A nanobody against the pilin ComGD

The surface our nanobody covers is mostly beta strand, edged by loops, with charged side chains lying among hydrophobic ones. It belongs to ComGD, a minor pilin of the competence type IV pilus of Staphylococcus aureus.

The target sequence is: MSIFLLLTMTSKGLSNLRVIDDEANIISFITELNYIKSQAIANQGYINVRFYENSDTIKVIENNKIRFLKLKVGKIINVAKVDIIAFDKKGNINKFGSITIDNNNSIYRIIFHIEKGRIRYEKL

The starting nanobody is: EVQLVESGGGLVQAGGSLRLFCAASGFTISDYDMAWLRQAPGKRREWVALIFSGGKTAYADSVKDRFTISRDNAKNTVSLQMNSLKPEDTAIYFCARSTPDGKVLWGQGTQVTVSS

Computed backbone of the complex, before any changes:
């Protein structure tokens, strides 16, 4: 951001920029999950994703190979019944449910739908 | 009509305690995730405490071990016990009902002011 633009911004403007960054983190996370769905379809195999409470780390398991993703900001505070989900080779998710994320003092719910593996979010 | 009404706010000295109440009408609170949030002047609304429909609770780091969320299913109320209050806890406190479909029901809020 240029020095002139920063000098003209109000405190409300700075707060709005922070809000935009917060949602971008959630959108980026959902993009990563949609990429995993695409991999399950492309490879014609199941990919498991495990979420952990009080953590920013997500485990991805494909054919006994493990890799990790991290939330850029925040942590998962509740996984309920979807502590592990699976994308199948058609792109479906094996469970309906949600995880709850504290992202910069705002609560976001990531909602998993079974058909077409649709993933939504909402802010509280 | 579906609504939430907060009460129990007021002026309290630092180190003191308050208990907030949220009365729900038109729905059963135990079927939903319920929350307390707060908004200080010039700041974003932030979460304070959650009680999930199954009874599990969660707290923002800034209030953990000082605040306790609970619900009374017989009275259809959610409450927030606030202990060891600090001036930075000064805010309008809102009760909210959350649903998986994204519709959030808000109360009108109750003012809490903590003087030093």
């Amino acid at each position: 951001m240029s020095i002139f633009l920063l000098l003209t911004m109000t405190s409300k403007g700075l707060s709005n920029l922070r809000v935009i960054d917060d949602e971008a983190n959630i959108i980026s996370f959902i993009t990563e999950l949609n990429y995993i769905k695409s991999q399950a379809i492309a490879n014609q195999g199941y990919i498991n994703v495990r979420f952990y409470e009080n953590s920013d780390t997500i485990k991805v398991i494909e054919n006994n190979k493990i890799r990790f993703l991290k939330l850029k900001v925040g942590k998962i505070i509740n996984v309920a019944k979807v502590d592990i989900i699976a994308f199948d080779k058609k792109g479906n998710i094996n469970k309906f449910g949600s995880i709850t994320i504290d992202n910069n003092n705002s609560i976001y719910r990531i909602i998993f739908h079974i058909e077409k593996g649709r993933i939504r979010y909402e802010k509280l | 009509e579906v609504q939430l009404v907060e009460s129990g706010g007021g002026l309290v000295q630092a180190g003191g305690s308050l208990r907030l109440f949220c009365a729900a009408s038109g729905f059963t609170i135990s079927d939903y995730d319920m929350a307390w949030l707060r908004q200080a002047p010039g700041k974003r609304r932030e979460w304070v405490a959650l009680i999930f429909s199954g009874g599990k609770t969660a707290y923002a780091d800034s209030v953990k071990d000082r605040f306790t969320i609970s619900r009374d299913n017989a009275k259809n109320t959610v409450s927030l016990q606030m202990n060891s209050l600090k001036p930075e806890d000064t805010a309008i406190y809102f009760c909210a009902r959350s649903t998986p479909d994204g519709k959030v029901l808000w109360g009108q809020g109750t003012q809490v002011t903590v003087s030093s």

Numbering runs sequentially along each chain, without an antibody scheme. Every verdict on binding comes from prediction, with structures and outcomes alike computed rather than measured. Each trial mutates the best nanobody so far, the working design, and is compared with it. Residues are the nanobody's unless I assign them to the target.

Trial 1 is p.Pro100Leu + p.Gly102Ala, in CDR3. Pro100 grazes the target's Arg109, Ile111, Arg120 and Glu122, and Gly102 makes a backbone hydrogen bond to that glutamate. The modelled interaction gets stronger. Leu100 rests against the target's Phe96 and forms a backbone hydrogen bond with its Arg120, while Ala102 only brushes its Glu122. Covering an aromatic ring with leucine plausibly helps, though neither mutation is tested alone. Both are carried forward.

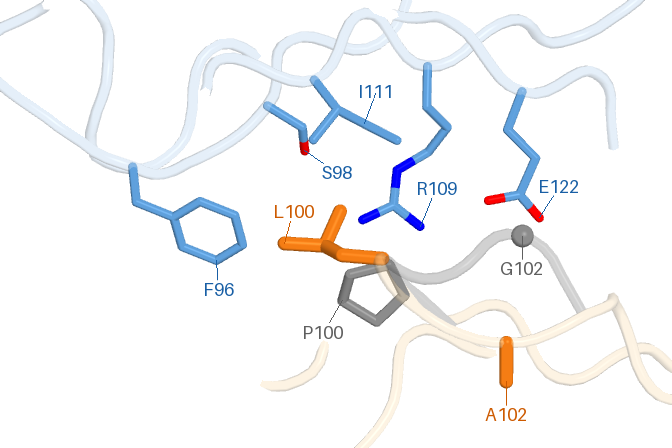
The p.Pro100Leu + p.Gly102Ala sites, old side chains gray and new ones orange, with target Phe96, Arg109 and Glu122 in blue. Here and below, any dashes link polar atoms that lie close in one sampled model; the description keeps to bonds found in a majority of the models.

Trial 2 brings p.Lys56Tyr + p.Ala58Ile to CDR2. Lys56 has a salt bridge to the target's Glu53 and a hydrogen bond to its Asn78; Ala58 skims its Ile77. The pair is predicted to weaken binding greatly. No reliable placement emerges, so we cannot read new contacts, but tyrosine lacks the charge that the salt bridge needs.

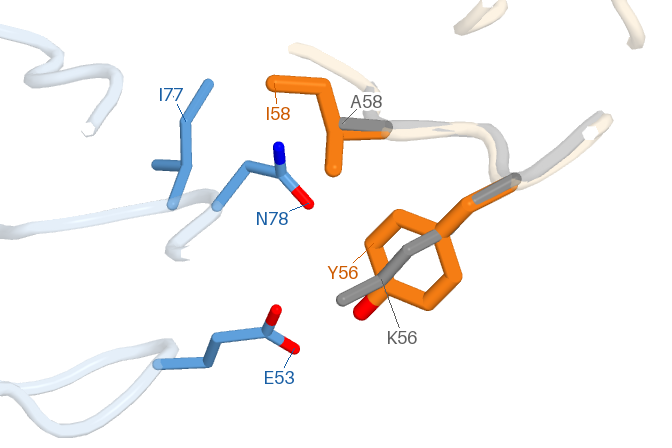
The p.Lys56Tyr + p.Ala58Ile variant laid onto the earlier pose, near target Glu53, Ile77 and Asn78.

Trial 3 tests p.Ile29Val + p.Ser98Ile + p.Asp101Leu. Ile29, in CDR1, has no lasting contact; in CDR3, Ser98 hydrogen bonds to the target's Arg109 and Asp101 brushes its Arg120. The modelled interaction gets weaker. Val29 stays clear, Ile98 lies against the target's Arg109 and Leu124, and Leu101 grazes its Phe96. Removing an acid near arginines may be the cost.

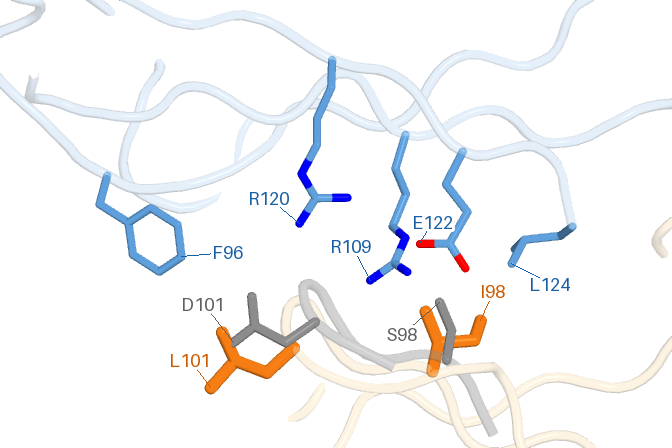
The p.Ser98Ile and p.Asp101Leu sites with target Phe96, Arg109, Arg120 and Leu124.

Trial 4 combines p.Thr57Ile + p.Ala58Trp + p.Ser98Ile. Thr57, in CDR2, makes no consistent contact, Ala58 skims the target's Ile77, and Ser98 hydrogen bonds to its Arg109. This set is predicted to strengthen binding. Trp58 spreads over the target's Ile77, Asp102, Asn105 and Ile107 and hydrogen bonds to the aspartate. Ile98 meets the target's Leu124, while Ile57 makes no steady contact.

The nanobody also shifts. Framework Trp47 gains packing and a hydrogen bond at the target's Leu124, and Phe52 in CDR2 reaches its Ile77, while framework Arg44 gives up a salt bridge to its Asp22. Tryptophan, a broad ring with a hydrogen bond donor, seems suited to the mixed patch facing position 58, though the credit is shared. All three mutations join the working design.

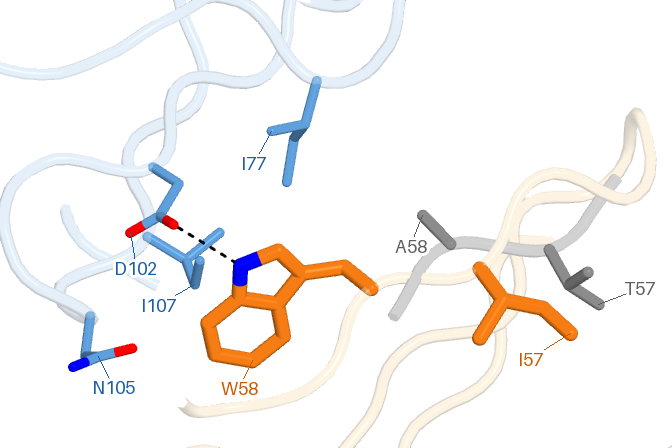
The p.Ala58Trp and p.Thr57Ile sites with target Ile77, Asp102, Asn105 and Ile107.

Trial 5 is p.Trp58Val + p.Thr99Asp + p.Leu100Pro. Trp58 covers the patch just described, and Thr99 has a backbone hydrogen bond to the target's Arg109. Leu100 now lies against the target's Lys81, Phe96 and Gly97, with a backbone hydrogen bond to its Ser98. Predicted binding weakens sharply. Val58 and Asp99 make only glancing contact, Pro100 loses hold, and Trp47 leaves the target's Leu124. The damage probably comes from several sites.

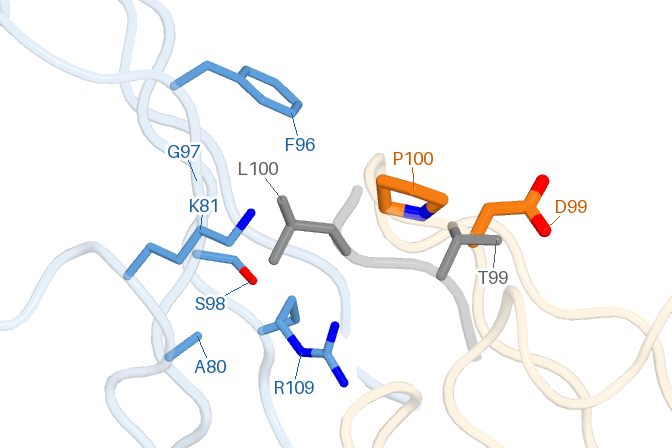
The p.Leu100Pro and p.Thr99Asp sites with target Lys81, Phe96, Gly97 and Arg109.

In trial 6, p.Leu100Tyr + p.Ala102Gln replaces the leucine on the target's Phe96 and the alanine now nestled against its Arg109 and Glu122. The modelled interaction gets much weaker. Tyr100 packs only against the target's Ser98, and Gln102 just reaches its Glu122. These larger, more polar side chains may not fit where the loop lies close.

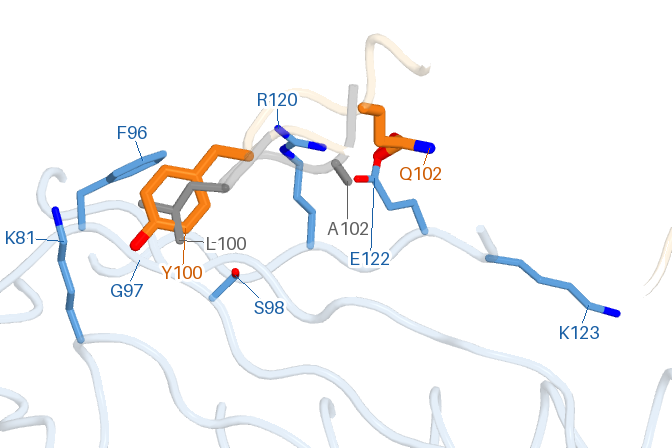
The p.Leu100Tyr + p.Ala102Gln sites with target Phe96, Ser98 and Glu122.

Trial 7, p.Trp58Val + p.Leu100Pro + p.Ala102Gly, changes the residues covering the target's Ile77 patch, Phe96 and Glu122, respectively. A large weakening is predicted. All three replacements touch only lightly, and Trp47 again leaves the target's Leu124. Smaller side chains presumably bury too little surface.

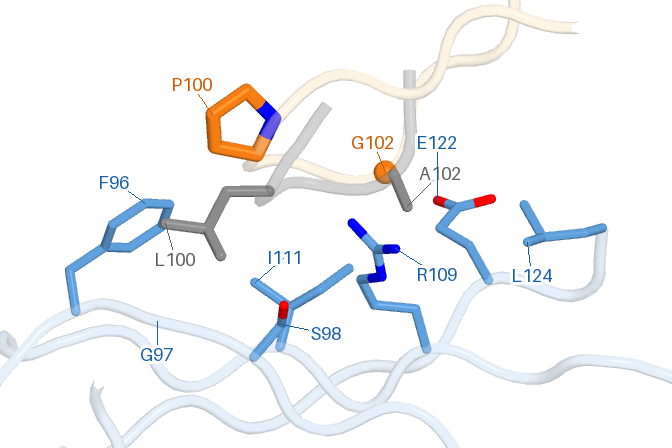
The p.Leu100Pro and p.Ala102Gly sites with target Phe96, Ile111 and Glu122.

For trial 8 we have p.Ile98Arg + p.Leu100Arg, where Ile98 contacts the target's Leu124 and Leu100 its Lys81 and Phe96. The modelled interaction becomes far weaker, and no trustworthy pose is found. Repulsion is a reasonable guess, since the new positive charges would sit near the target's Lys81 and Arg109.

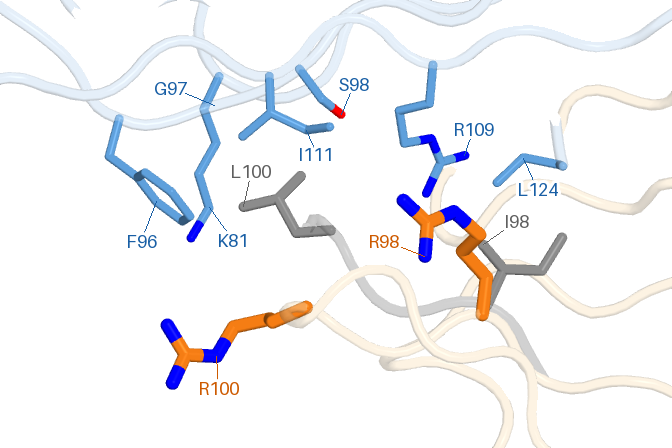
The p.Ile98Arg + p.Leu100Arg variant laid onto the earlier pose, near target Lys81, Phe96, Arg109 and Leu124.

Trial 9 makes p.Phe52Ile + p.Val104Ala. Phe52 lies across the target's Ile77, Asn78 and Thr100; Val104, in CDR3, grazes its Leu124. Together they are predicted to weaken binding substantially. Ile52 merely brushes the target's Asn78. Ala104 gains a backbone hydrogen bond to the target's Glu122, but the pose shifts, and Trp47 and Trp58 lose their hydrogen bonds. The flat ring may have helped seat the nanobody.

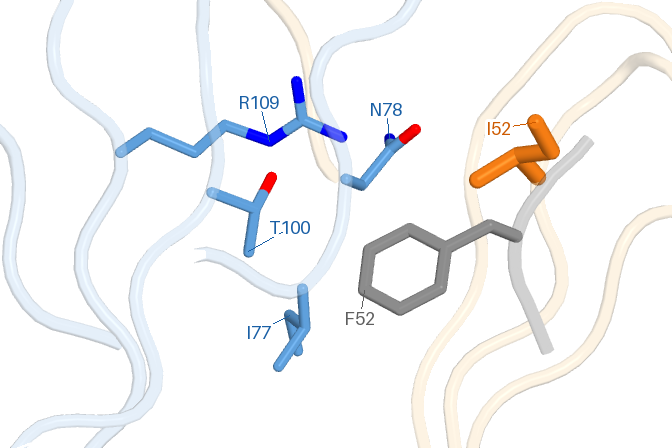
The p.Phe52Ile site with target Ile77, Asn78 and Thr100.

Trial 10 is p.Asp33Ile + p.Thr99His + p.Ala102Arg. All three old residues meet the target's Arg109: Asp33, in CDR1, by a salt bridge, Thr99 through its backbone, and Ala102 by packing. The modelled interaction gets much weaker. His99 keeps the backbone bond, but Ile33 and Arg102 find no stable partner. Removing an acid and adding a base beside that arginine is probably unfavorable.

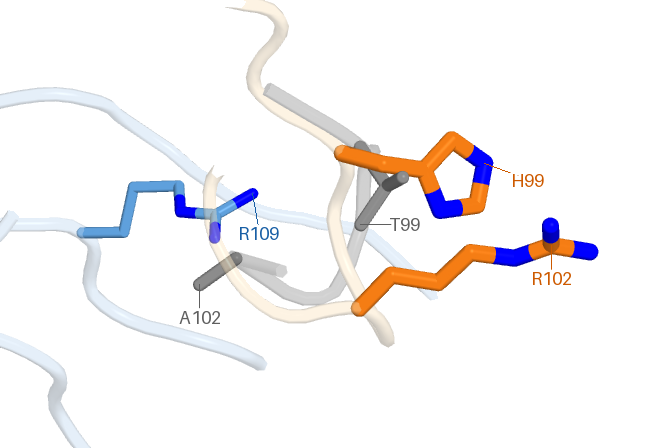
The p.Ala102Arg and p.Thr99His sites near target Arg109, with the old binder laid onto the new pose.

With trial 11 come p.Trp58Ala + p.Thr99Asp + p.Ala102Gly. Trp58 covers the target's Ile77 patch, while Thr99 and Ala102 adjoin its Arg109. The combination is predicted to weaken binding. Each replacement makes only faint contact, and the nanobody shifts, with Arg44 regaining the target's Asp22 and Trp47 leaving its Leu124. A return toward the starting arrangement may cushion the loss.

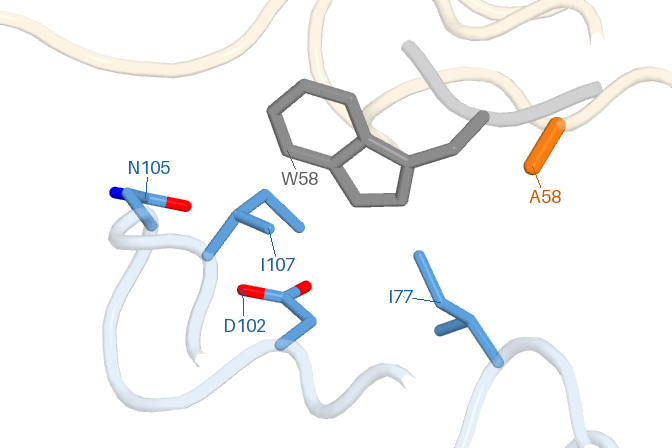
The p.Trp58Ala site with target Ile77, Asp102, Asn105 and Ile107.

Trial 12 applies p.Asp33Ile + p.Thr99Arg + p.Leu100Phe. Asp33 and Thr99 bond to the target's Arg109, and Leu100 covers its Phe96. Predicted binding gets far weaker. Yet Phe100 sits against the target's Phe96, Gly97, Ser98 and Ile111, and Arg99 keeps the backbone bond. The likelier trouble is around the target's Arg109, which loses its salt bridge and its packing with Ala102 while gaining a positive neighbor.

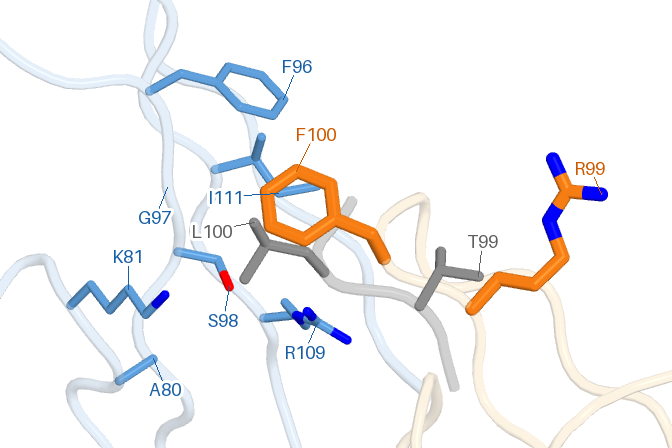
The p.Leu100Phe and p.Thr99Arg sites with target Phe96, Ser98, Arg109 and Ile111.

Trial 13 tries p.Asp33Asn + p.Ile98Pro + p.Ala102Leu. Asp33 pairs with the target's Arg109, Ile98 touches its Leu124, and Ala102 lies by its Arg109 and Glu122. The prediction is much weaker binding, with no dependable pose. Asparagine drops the charge, proline constrains the backbone, and leucine adds bulk; any could be responsible.

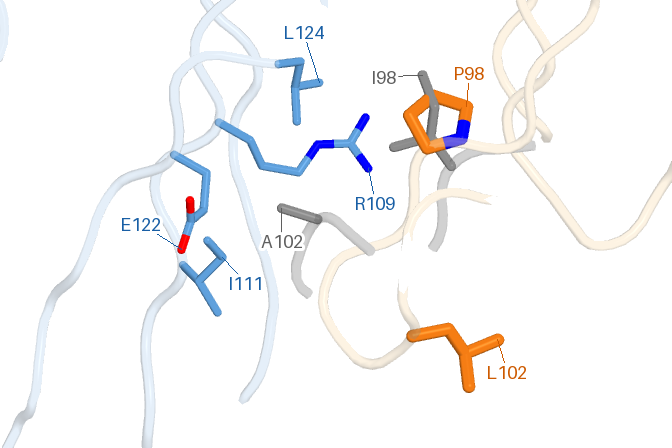
The p.Ala102Leu and p.Ile98Pro sites laid onto the earlier pose, near target Arg109, Glu122 and Leu124.

In trial 14, p.Asp33Ser + p.Thr99Val + p.Asp101Trp alters the two residues bonded to the target's Arg109, along with Asp101, now making a backbone hydrogen bond to its Arg120. The modelled interaction weakens greatly. Trp101 reaches the target's Phe96, Ile111 and His113, and Val99 retains the backbone bond, but Ser33 disengages and Ala102 loses its packing. New hydrophobic contact apparently cannot repay those losses.

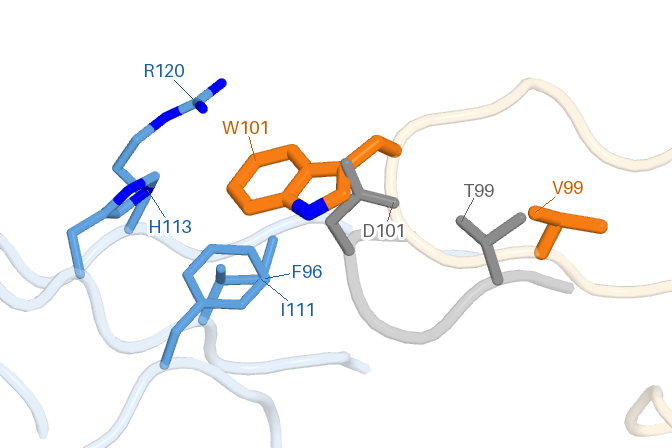
The p.Asp101Trp and p.Thr99Val sites with target Phe96, Ile111, His113 and Arg120.

Trial 15 pairs p.Trp58Ala + p.Leu100Tyr, at the residues covering the target's Ile77 patch and Phe96. The modelled interaction gets weaker. Ala58 skims the target's Ile77 and Tyr100 its Arg109, so less surface is probably buried. The contacts do not explain why this costs less than trial 6, which also has Tyr100.

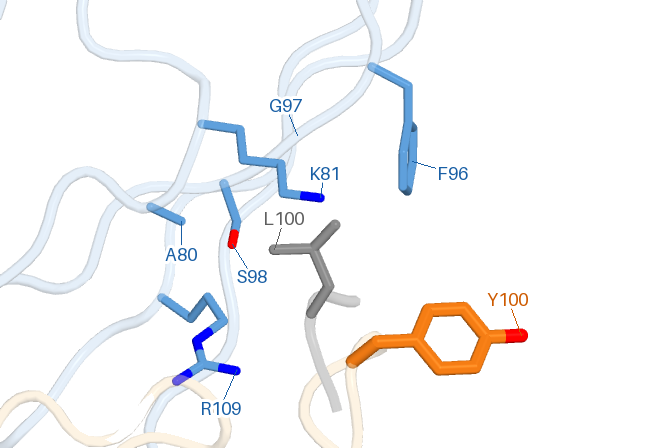
The p.Leu100Tyr site with target Lys81, Phe96 and Arg109.

Trial 16 is p.Thr99Val + p.Ala102Pro. Thr99 hydrogen bonds through its backbone to the target's Arg109, and Ala102 rests against that arginine and the target's Glu122. These mutations are predicted to weaken binding severely. Neither new residue holds a contact. Since Val99 keeps its bond in trial 14, I suspect proline reshapes the loop.

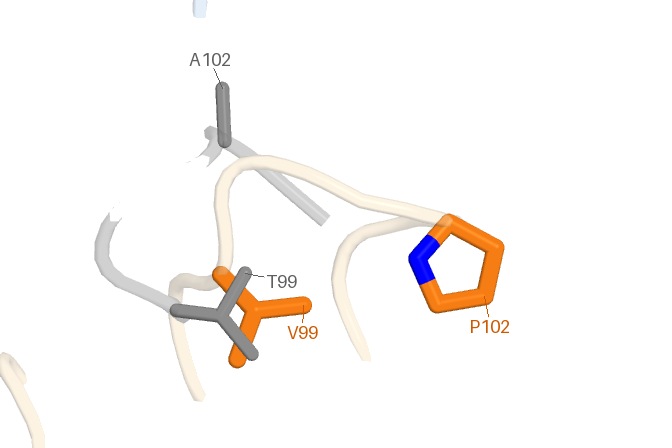
The p.Ala102Pro and p.Thr99Val sites, with the old binder laid onto the new pose and no target residue close enough to draw.

Trial 17 introduces p.Phe52Tyr + p.Ile98Thr. Phe52 covers the target's Ile77, Asn78 and Thr100, and Ile98 meets its Leu124. The modelled interaction is far weaker. The nanobody adopts a different pose, with Tyr52 against the target's His113, Ile114 and Glu115, hydrogen bonding to the first two, and Thr98 grazing the histidine. Added hydroxyls may suit the original contacts poorly.

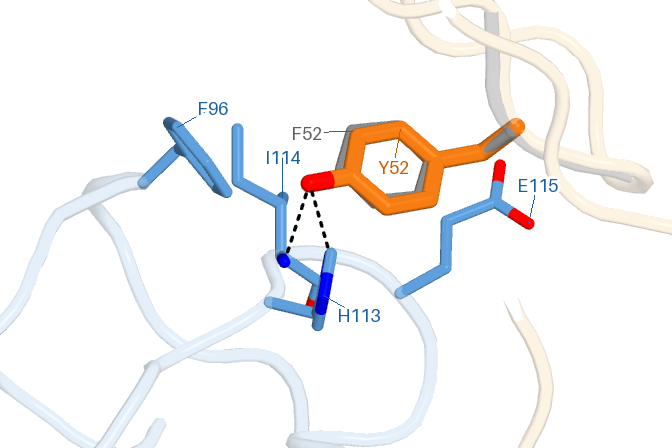
The p.Phe52Tyr site near target His113, Ile114 and Glu115, with the old binder laid onto the new pose.

Trial 18, p.Trp58Ala + p.Ile98Ser + p.Leu100Pro, replaces the residues on the target's Ile77 patch, Leu124 and Phe96. Predicted binding weakens. In a shifted pose, Ser98 hydrogen bonds to the target's Arg109, and Pro100 meets its Phe96 and Ile111 with a backbone bond to its Arg120. Ala58 hardly engages, however, and these starting residues seem to offer only partial compensation.

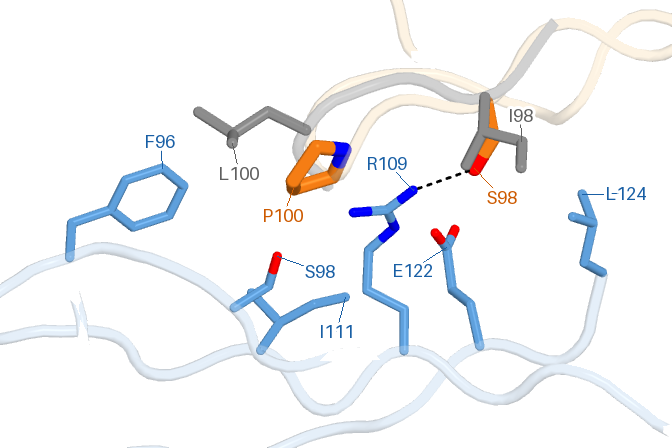
The p.Leu100Pro and p.Ile98Ser sites near target Phe96, Arg109 and Leu124, with the old binder laid onto the new pose.

Trial 19 tests p.Ile98Pro + p.Leu100Ala + p.Val104Ile. Ile98 rests on the target's Leu124, which Val104 brushes, and Leu100 covers its Phe96. The modelled interaction gets much weaker. Pro98 and Ile104 keep similar contacts, but Ala100 only grazes the target's Glu122, and the shifted pose costs Trp58 its hydrogen bond. Alanine is probably too short to replace the leucine.

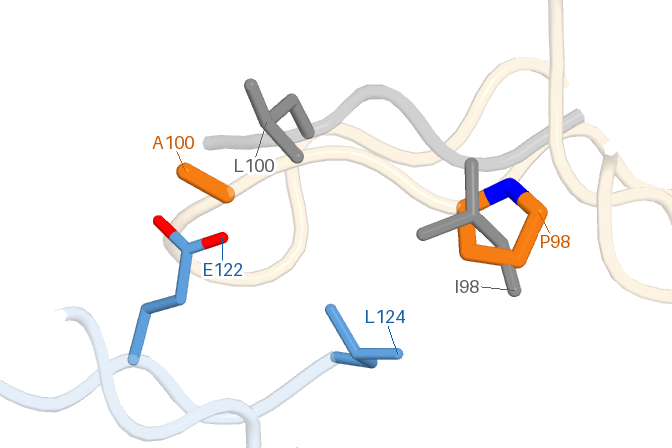
The p.Leu100Ala and p.Ile98Pro sites near target Glu122 and Leu124, with the old binder laid onto the new pose.

The best design overall comes from trial 4 and carries p.Thr57Ile + p.Ala58Trp + p.Ser98Ile + p.Pro100Leu + p.Gly102Ala. Its interface is confidently modelled, and it is predicted to bind far more strongly than the starting nanobody.

Its sequence is: EVQLVESGGGLVQAGGSLRLFCAASGFTISDYDMAWLRQAPGKRREWVALIFSGGKIWYADSVKDRFTISRDNAKNTVSLQMNSLKPEDTAIYFCARITLDAKVLWGQGTQVTVSS

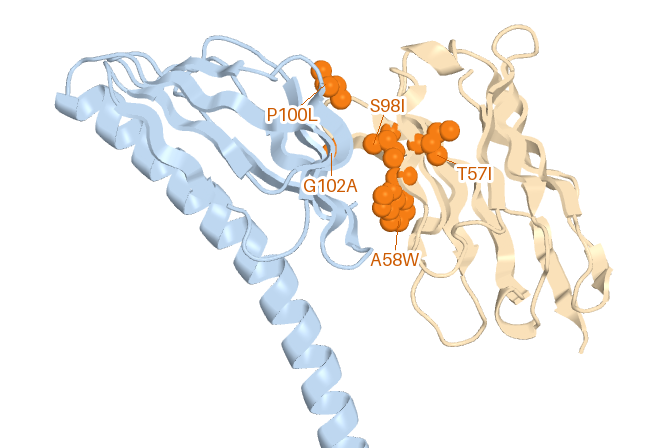
The whole final complex, target pale blue and binder pale orange, with side chains that differ from the start as orange spheres.

So what does this target want? Mutations always come in groups here, so individual preferences remain inferences. The predictions favor tryptophan at 58 over the target's Ile77 and Ile107, donating a hydrogen bond to its Asp102, with Phe52 alongside and Trp47 against its Leu124. In CDR3 they favor leucine at 100 on the target's Phe96, isoleucine at 98 on its Leu124, and a small alanine at 102. They also favor keeping Asp33 paired with the target's Arg109 and Lys56 with its Glu53, while the backbones of Thr99 and Asp101 bond to its Arg109 and Arg120.

The changes to avoid, by these predictions, are losing either salt bridge, shrinking Trp58, replacing Phe52, crowding position 102, and putting proline or positive charge into the stretch of CDR3 that faces the target's arginines.